# Paired changes in a nanobody designed against bacterial inorganic diphosphatase

Target, inorganic diphosphatase: MAVNYQQYLGRRIIVQIDRPVGSKHPKYDYHYPLNYGYVPKTVAEDGSEIDVYLLNHEQPLSQVQVVIVGIAVRHNDDENKLIATLDGHCPDVYSVTEQLYFQEQYFDTEYVLVTSFKPISKD

Starting nanobody, numbered sequentially: QVQLVESGGGLVQPGGSLRLSCVDSRSILSIRTVNWYRQAPGKERELVAALLHLDDTKYADSVKGRFTISRDNAKNTVYLQMRDLKPEDTAVYYCNLFTSTPRIEDPWGQGTQVTVSS

Computed backbone of the complex, before any changes:
Amino acid sequence: MAVNYQQYLGRRIIVQIDRPVGSKHPKYDYHYPLNYGYVPKTVAEDGSEIDVYLLNHEQPLSQVQVVIVGIAVRHNDDENKLIATLDGHCPDVYSVTEQLYFQEQYFDTEYVLVTSFKPISKD
Amino acid sequence: QVQLVESGGGLVQPGGSLRLSCVDSRSILSIRTVNWYRQAPGKERELVAALLHLDDTKYADSVKGRFTISRDNAKNTVYLQMRDLKPEDTAVYYCNLFTSTPRIEDPWGQGTQVTVSS
Repeated sequence: MAVNYQQYLGRRIIVQIDRPVGSKHPKYDYHYPLNYGYVPKTVAEDGSEIDVYLLNHEQPLSQVQVVIVGIAVRHNDDENKLIATLDGHCPDVYSVTEQLYFQEQYFDTEYVLVTSFKPISKD
Repeated sequence: QVQLVESGGGLVQPGGSLRLSCVDSRSILSIRTVNWYRQAPGKERELVAALLHLDDTKYADSVKGRFTISRDNAKNTVYLQMRDLKPEDTAVYYCNLFTSTPRIEDPWGQGTQVTVSS
């Protein structure tokens, strides 16, 4: 069953940060330089929740309302990841690439950002 | 579910060589980051080598210059070439995919035993 990640773009949602800034990855030898968490009550392709990168905020957080501004599309994985900011400001693709490199360097990732879309009229 | 099968282990004298193989039944190794780990009796599993999806490599300090990780995409196989083996390299060796998800444990195979003994 394919997850529709695009449904989240532009939405203001509550996420749970289970890997706050500075925390160590539980399986690998690196630390999170940003807040990383998930969308409660969702199911991604691996059976866990949909993961979210929170950008441009360097203080540790826990439960927080964010705006989804993009998707990290992994071409060599079953899952994609959401990208968020607190205020809905979407960084440029170079900034996103740099901030997510600590983990996305291990995947073939393309970024789909709100700034990459033309304005969409909603009926 | 990805199923990885390790092979190529055995008994070898110090200074000897072995080449381990990691085979994927579902042909995914050509496009993923693949890690080799080892676990000696009574010790925690440790990362030995990584082959990233663009073929960059990373190695533990204890094996640099002696071990080489590589892949053969035609055979859907990842190799760990071990040279100048030492008794402290004795362990069960495992391959596994890098999956990134922190809330899910990766499935481990049976591994392949490497024993370095005089």

All structures and effects described here were computed, and none was measured.

## Trial 1: leucine 97 to phenylalanine, serine 100 to lysine

The Phe97/Lys100 binder was predicted to be far looser than the incumbent, the starting design. In the nanobody's CDR3 loop, Leu97 had only grazed target Tyr28, while Ser100 had hydrogen-bonded to target Arg74 and His25. No reliable complex emerged, possibly because lysine brought length and positive charge near Arg74.

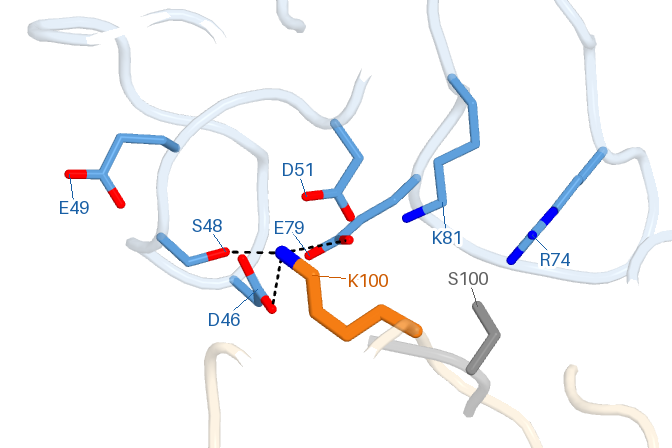
Serine 100 to lysine near target Asp51, Arg74 and Glu79, with the old side chain gray, the new orange and target residues blue. The close-ups each come from a single predicted structure, whose polar contacts are dashed; the text counts only contacts that most of the models share.

## Trial 2: threonine 33 to leucine, phenylalanine 98 to alanine

With Leu33 and Ala98, predicted binding was greatly diminished. Thr33 in CDR1 had hydrogen-bonded to the backbone of target Tyr106, and Phe98 in CDR3 had packed against target Tyr28, Tyr30, Tyr106 and Phe107. Losing the hydroxyl or the ring could explain why no dependable pose was found.

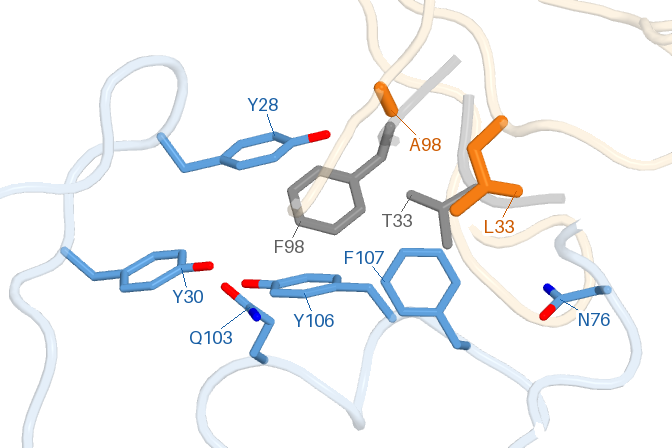
Phenylalanine 98 to alanine and threonine 33 to leucine near target Tyr28, Tyr106 and Phe107.

## Trial 3: serine 100 to asparagine, arginine 103 to tyrosine

The Asn100/Tyr103 variant was expected to bind much worse. Arg103 in CDR3 had formed salt bridges with target Asp18, Glu49 and Asp51, which neutral tyrosine cannot reproduce. Asparagine may also have crowded the site of Ser100, but the pose was too uncertain to tell.

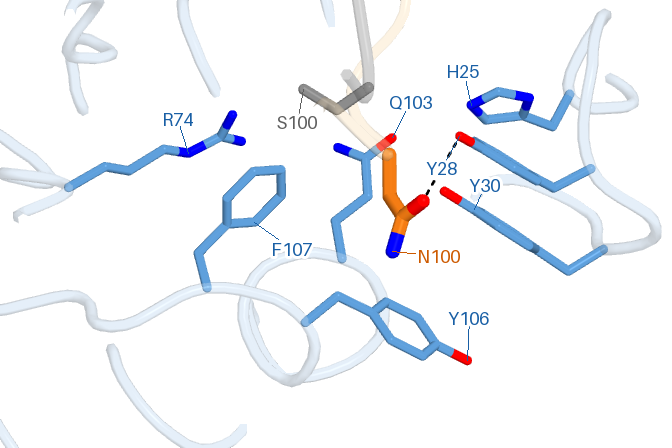
Serine 100 to asparagine near target His25, Arg74 and Phe107.

## Trial 4: asparagine 35 to isoleucine, threonine 101 to glutamate

The Ile35/Glu101 binder was modelled as tighter and became the incumbent. Ile35 in CDR1 packed against target Tyr28, which asparagine had scarcely reached. Glu101 in CDR3 kept a backbone hydrogen bond to target Lys27, but lost threonine's bond to Asp46 and sat near the like charges of target Asp46, Asp51 and Glu79. Hydrogen bonds from binder Thr99 to Lys27 and binder Asp106 to Tyr28 also disappeared. The new packing may have helped, but the contacts did not fully explain the gain.

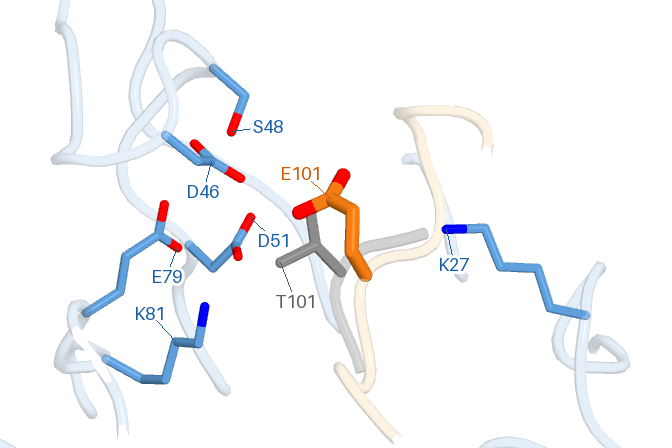
Threonine 101 to glutamate near target Lys27, Asp46, Asp51 and Glu79.

## Trial 5: threonine 99 to isoleucine, arginine 103 to tyrosine

Introducing Ile99 and Tyr103 sharply reduced computed binding. Ile99 in CDR3 hydrogen-bonded through its backbone to target Lys27 and Tyr28 but lacked threonine's side-chain bond to Tyr28. Tyr103 traded arginine's salt bridges for packing on target Asp18 and a hydrogen bond to Arg19. Binder Pro102, Ile104 and Asp106 also lost packing. A new salt bridge from binder Glu101 to target Lys81 apparently did not compensate.

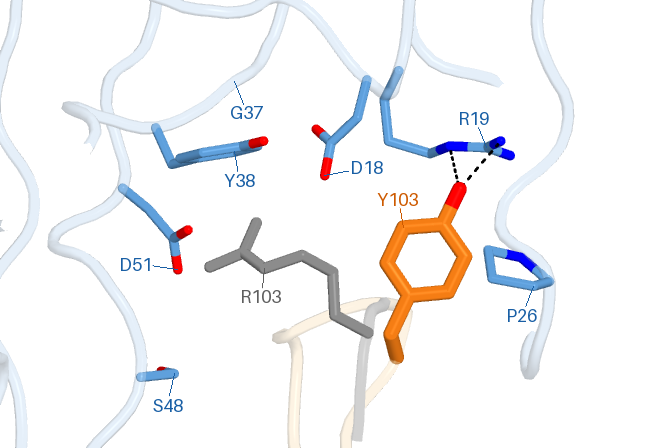
Arginine 103 to tyrosine near target Asp18, Arg19 and Asp51.

## Trial 6: histidine 53 to phenylalanine, phenylalanine 98 to tryptophan

The Phe53/Trp98 variant was predicted to bind worse. Phe53 in CDR2 still packed on target Tyr106, Phe107 and Asp108, but lost histidine's hydrogen bonds to the Tyr106 and Phe107 backbone. Trp98 kept the same aromatic partners, while binder Ile35 stopped packing on target Tyr28. The missing hydrogen bonds or the larger ring could have been responsible.

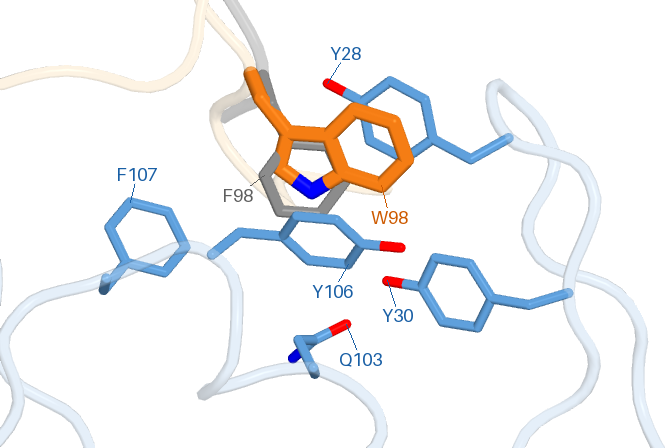
Phenylalanine 98 to tryptophan near target Tyr28, Tyr30, Tyr106 and Phe107.

## Trial 7: proline 102 to alanine, arginine 103 to tyrosine

The Ala102/Tyr103 binder was computed to be far looser than the incumbent, with no credible pose. Pro102 had packed against target Arg19, Pro26 and Tyr36, and its ring probably stiffened CDR3. This pair removed both that ring and the neighboring positive charge.

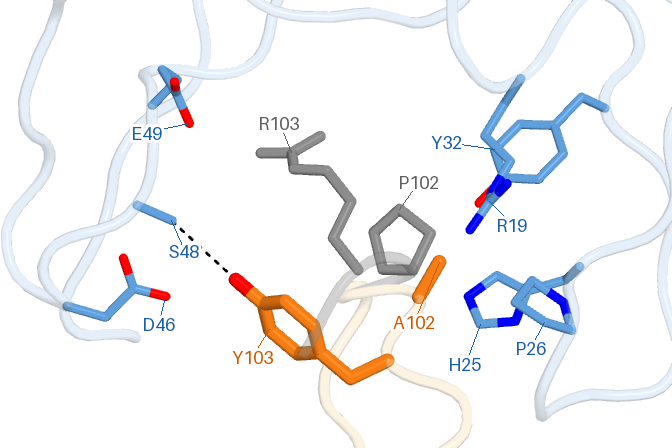
Arginine 103 to tyrosine and proline 102 to alanine near target Arg19, Pro26 and Glu49.

## Trial 8: phenylalanine 98 to valine, proline 102 to tyrosine

Expected binding fell steeply with Val98 and Tyr102, and the complex could not be placed reliably. Valine was probably too small to span the target aromatics around Phe98, while tyrosine may have fitted poorly in the space occupied by Pro102.

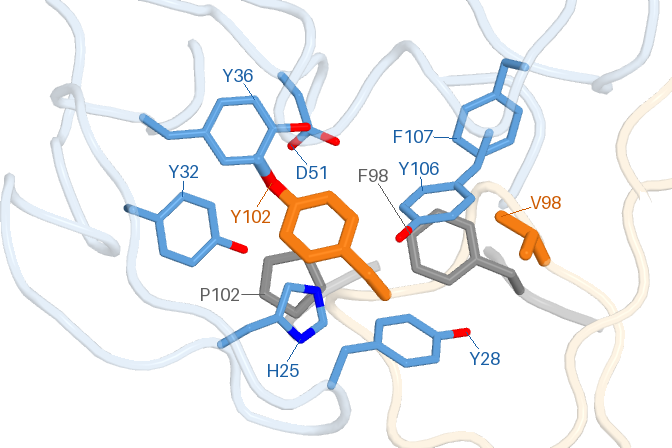
Proline 102 to tyrosine and phenylalanine 98 to valine near target Tyr28, Tyr36 and Phe107.

## Trial 9: phenylalanine 98 to valine, aspartate 106 to proline

The Val98/Pro106 variant bound much worse in the prediction, again without a settled pose. Binder Asp106 in CDR3 had formed a salt bridge with target Lys27. Proline removed that charge and may have distorted the loop, alongside the loss of the ring at 98.

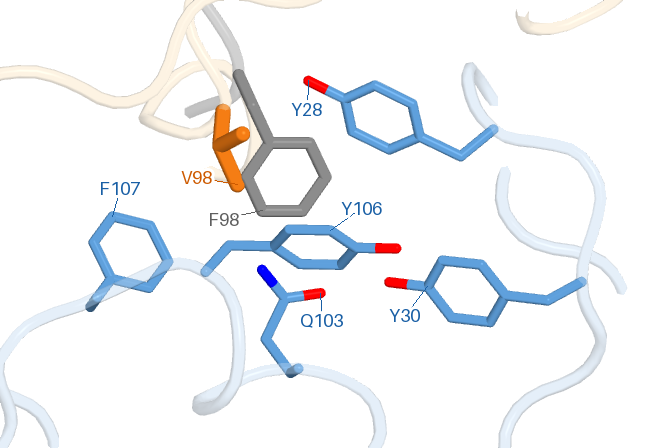
Phenylalanine 98 to valine near target Tyr28, Tyr30, Tyr106 and Phe107.

## Trial 10: histidine 53 to threonine, proline 102 to glycine

The Thr53/Gly102 binder was predicted to be much looser than the incumbent. No trustworthy complex was obtained. Threonine may have been too short to replace His53 against target Tyr106 and Phe107, and glycine offered neither proline's packing surface nor its rigidity.

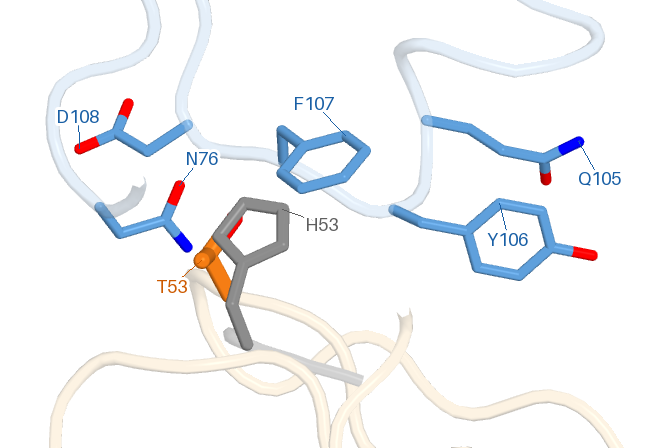
Histidine 53 to threonine near target Tyr106, Phe107 and Asp108.

## Trial 11: serine 100 to threonine, isoleucine 104 to methionine

Thr100 and Met104 together greatly weakened modelled binding. Thr100 retained serine's contacts with target His25, Arg74, Gln103 and Phe107. Met104 in CDR3 kept those with target Lys27 and Ser48 and added packing on Asp46. Binder Thr99 lost a hydrogen bond to target Tyr28, but the contacts hardly accounted for so large a decline.

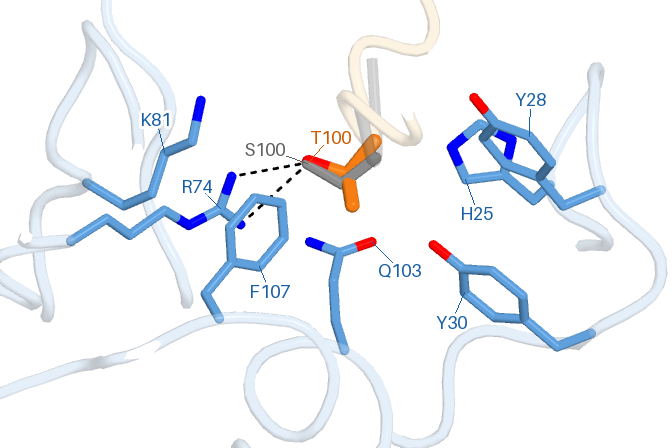
Serine 100 to threonine near target His25, Arg74, Gln103 and Phe107.

## Trial 12: histidine 53 to asparagine, arginine 103 to tryptophan

The Asn53/Trp103 variant was expected to bind far worse and yielded no convincing pose. Asparagine remained polar but lacked the ring that had packed on target Tyr106 and Phe107. Tryptophan, like tyrosine earlier, could not balance the target's acidic residues around position 103.

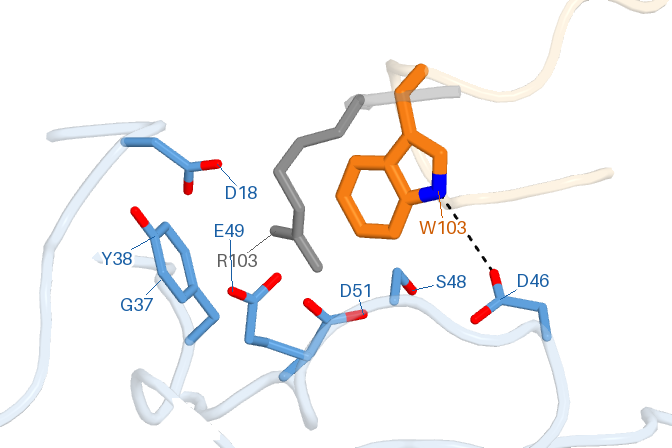
Arginine 103 to tryptophan near target Asp18, Glu49 and Asp51.

## Trial 13: serine 100 to glutamine, proline 102 to arginine

The Gln100/Arg102 binder was modelled as far looser than the incumbent, and its placement was uncertain. Long, flexible side chains replaced compact ones beside target Arg74 and Tyr36. As with the earlier changes at these positions, disturbance of a closely fitted CDR3 was a plausible cause.

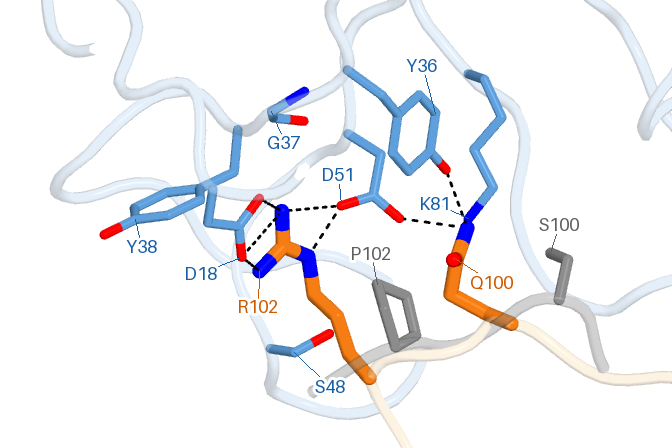
Serine 100 to glutamine and proline 102 to arginine near target Tyr36, Asp51 and Lys81.

## Trial 14: arginine 32 to threonine, isoleucine 35 to valine

Predicted binding dropped sharply with Thr32 and Val35. Arg32 in CDR1 had formed a salt bridge with target Asp77 and hydrogen-bonded to the Asn76 backbone, whereas threonine only brushed Asn76. Val35 made no consistent target contact, although binder Tyr37 now packed on target Tyr28. Losing arginine's reach and charge may have contributed.

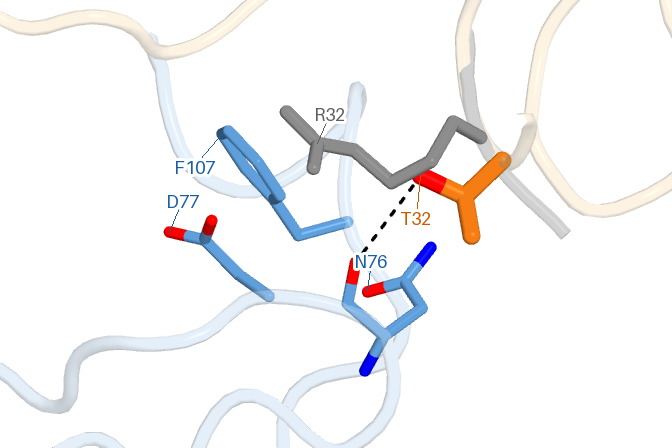
Arginine 32 to threonine near target Asn76 and Asp77.

## Trial 15: isoleucine 35 to leucine, histidine 53 to tyrosine

The Leu35/Tyr53 variant was predicted to bind better and became the incumbent. Tyr53 packed on target Tyr106, Phe107 and Asp108 and kept the hydrogen bond to the Phe107 backbone, though not that to Tyr106. Leu35 made little contact with target Tyr28, so close packing there appeared dispensable. A ring that also hydrogen-bonds may suit position 53, but neither change was tested alone.

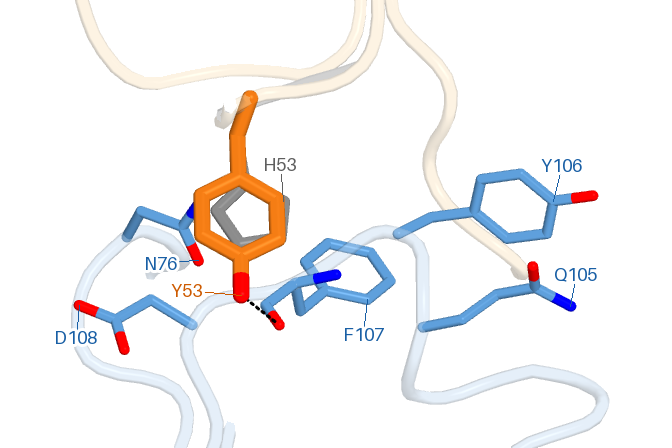
Histidine 53 to tyrosine near target Tyr106, Phe107 and Asp108.

## Final design

The best design carried Leu35, Tyr53 and Glu101. Its interface was modelled confidently, and it was predicted to bind better than the start.

Final sequence: QVQLVESGGGLVQPGGSLRLSCVDSRSILSIRTVLWYRQAPGKERELVAALLYLDDTKYADSVKGRFTISRDNAKNTVYLQMRDLKPEDTAVYYCNLFTSEPRIEDPWGQGTQVTVSS

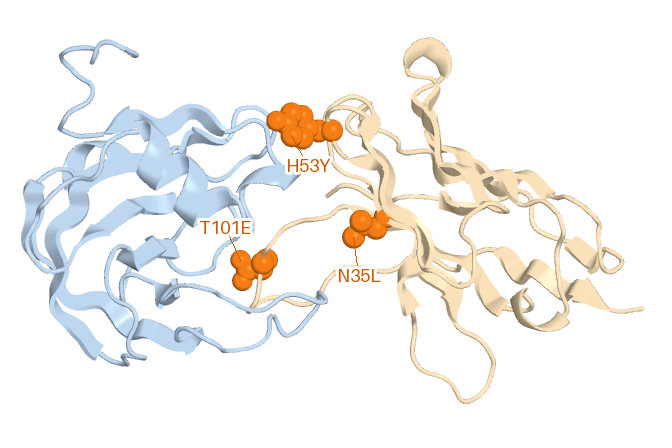
The final complex, with the target pale blue, the binder pale orange and the changed side chains as orange spheres.

## What the predictions favor against this target

Because all changes came in pairs, these preferences are inferences. CDR3 carried most of the interface. The predictions favored binder Phe98 among target Tyr28, Tyr30, Tyr106 and Phe107, and binder Arg103 against target Asp18, Glu49 and Asp51. Between them, they favored a hydroxyl at 99, a small serine at 100 and a rigid proline at 102. Binder Ile104 and Asp106 supported the contact with target Lys27. Glu101 was tolerated despite acidic neighbors, but was not shown to help.

Outside CDR3, the predictions favored binder Arg32 against target Asn76 and Asp77, Thr33 against target Tyr106, leucine or isoleucine at 35, and a hydrogen-bonding ring at 53. They argued against resizing Phe98, enlarging Ser100, replacing Pro102, removing either arginine's charge, or putting a short or purely nonpolar side chain at 53.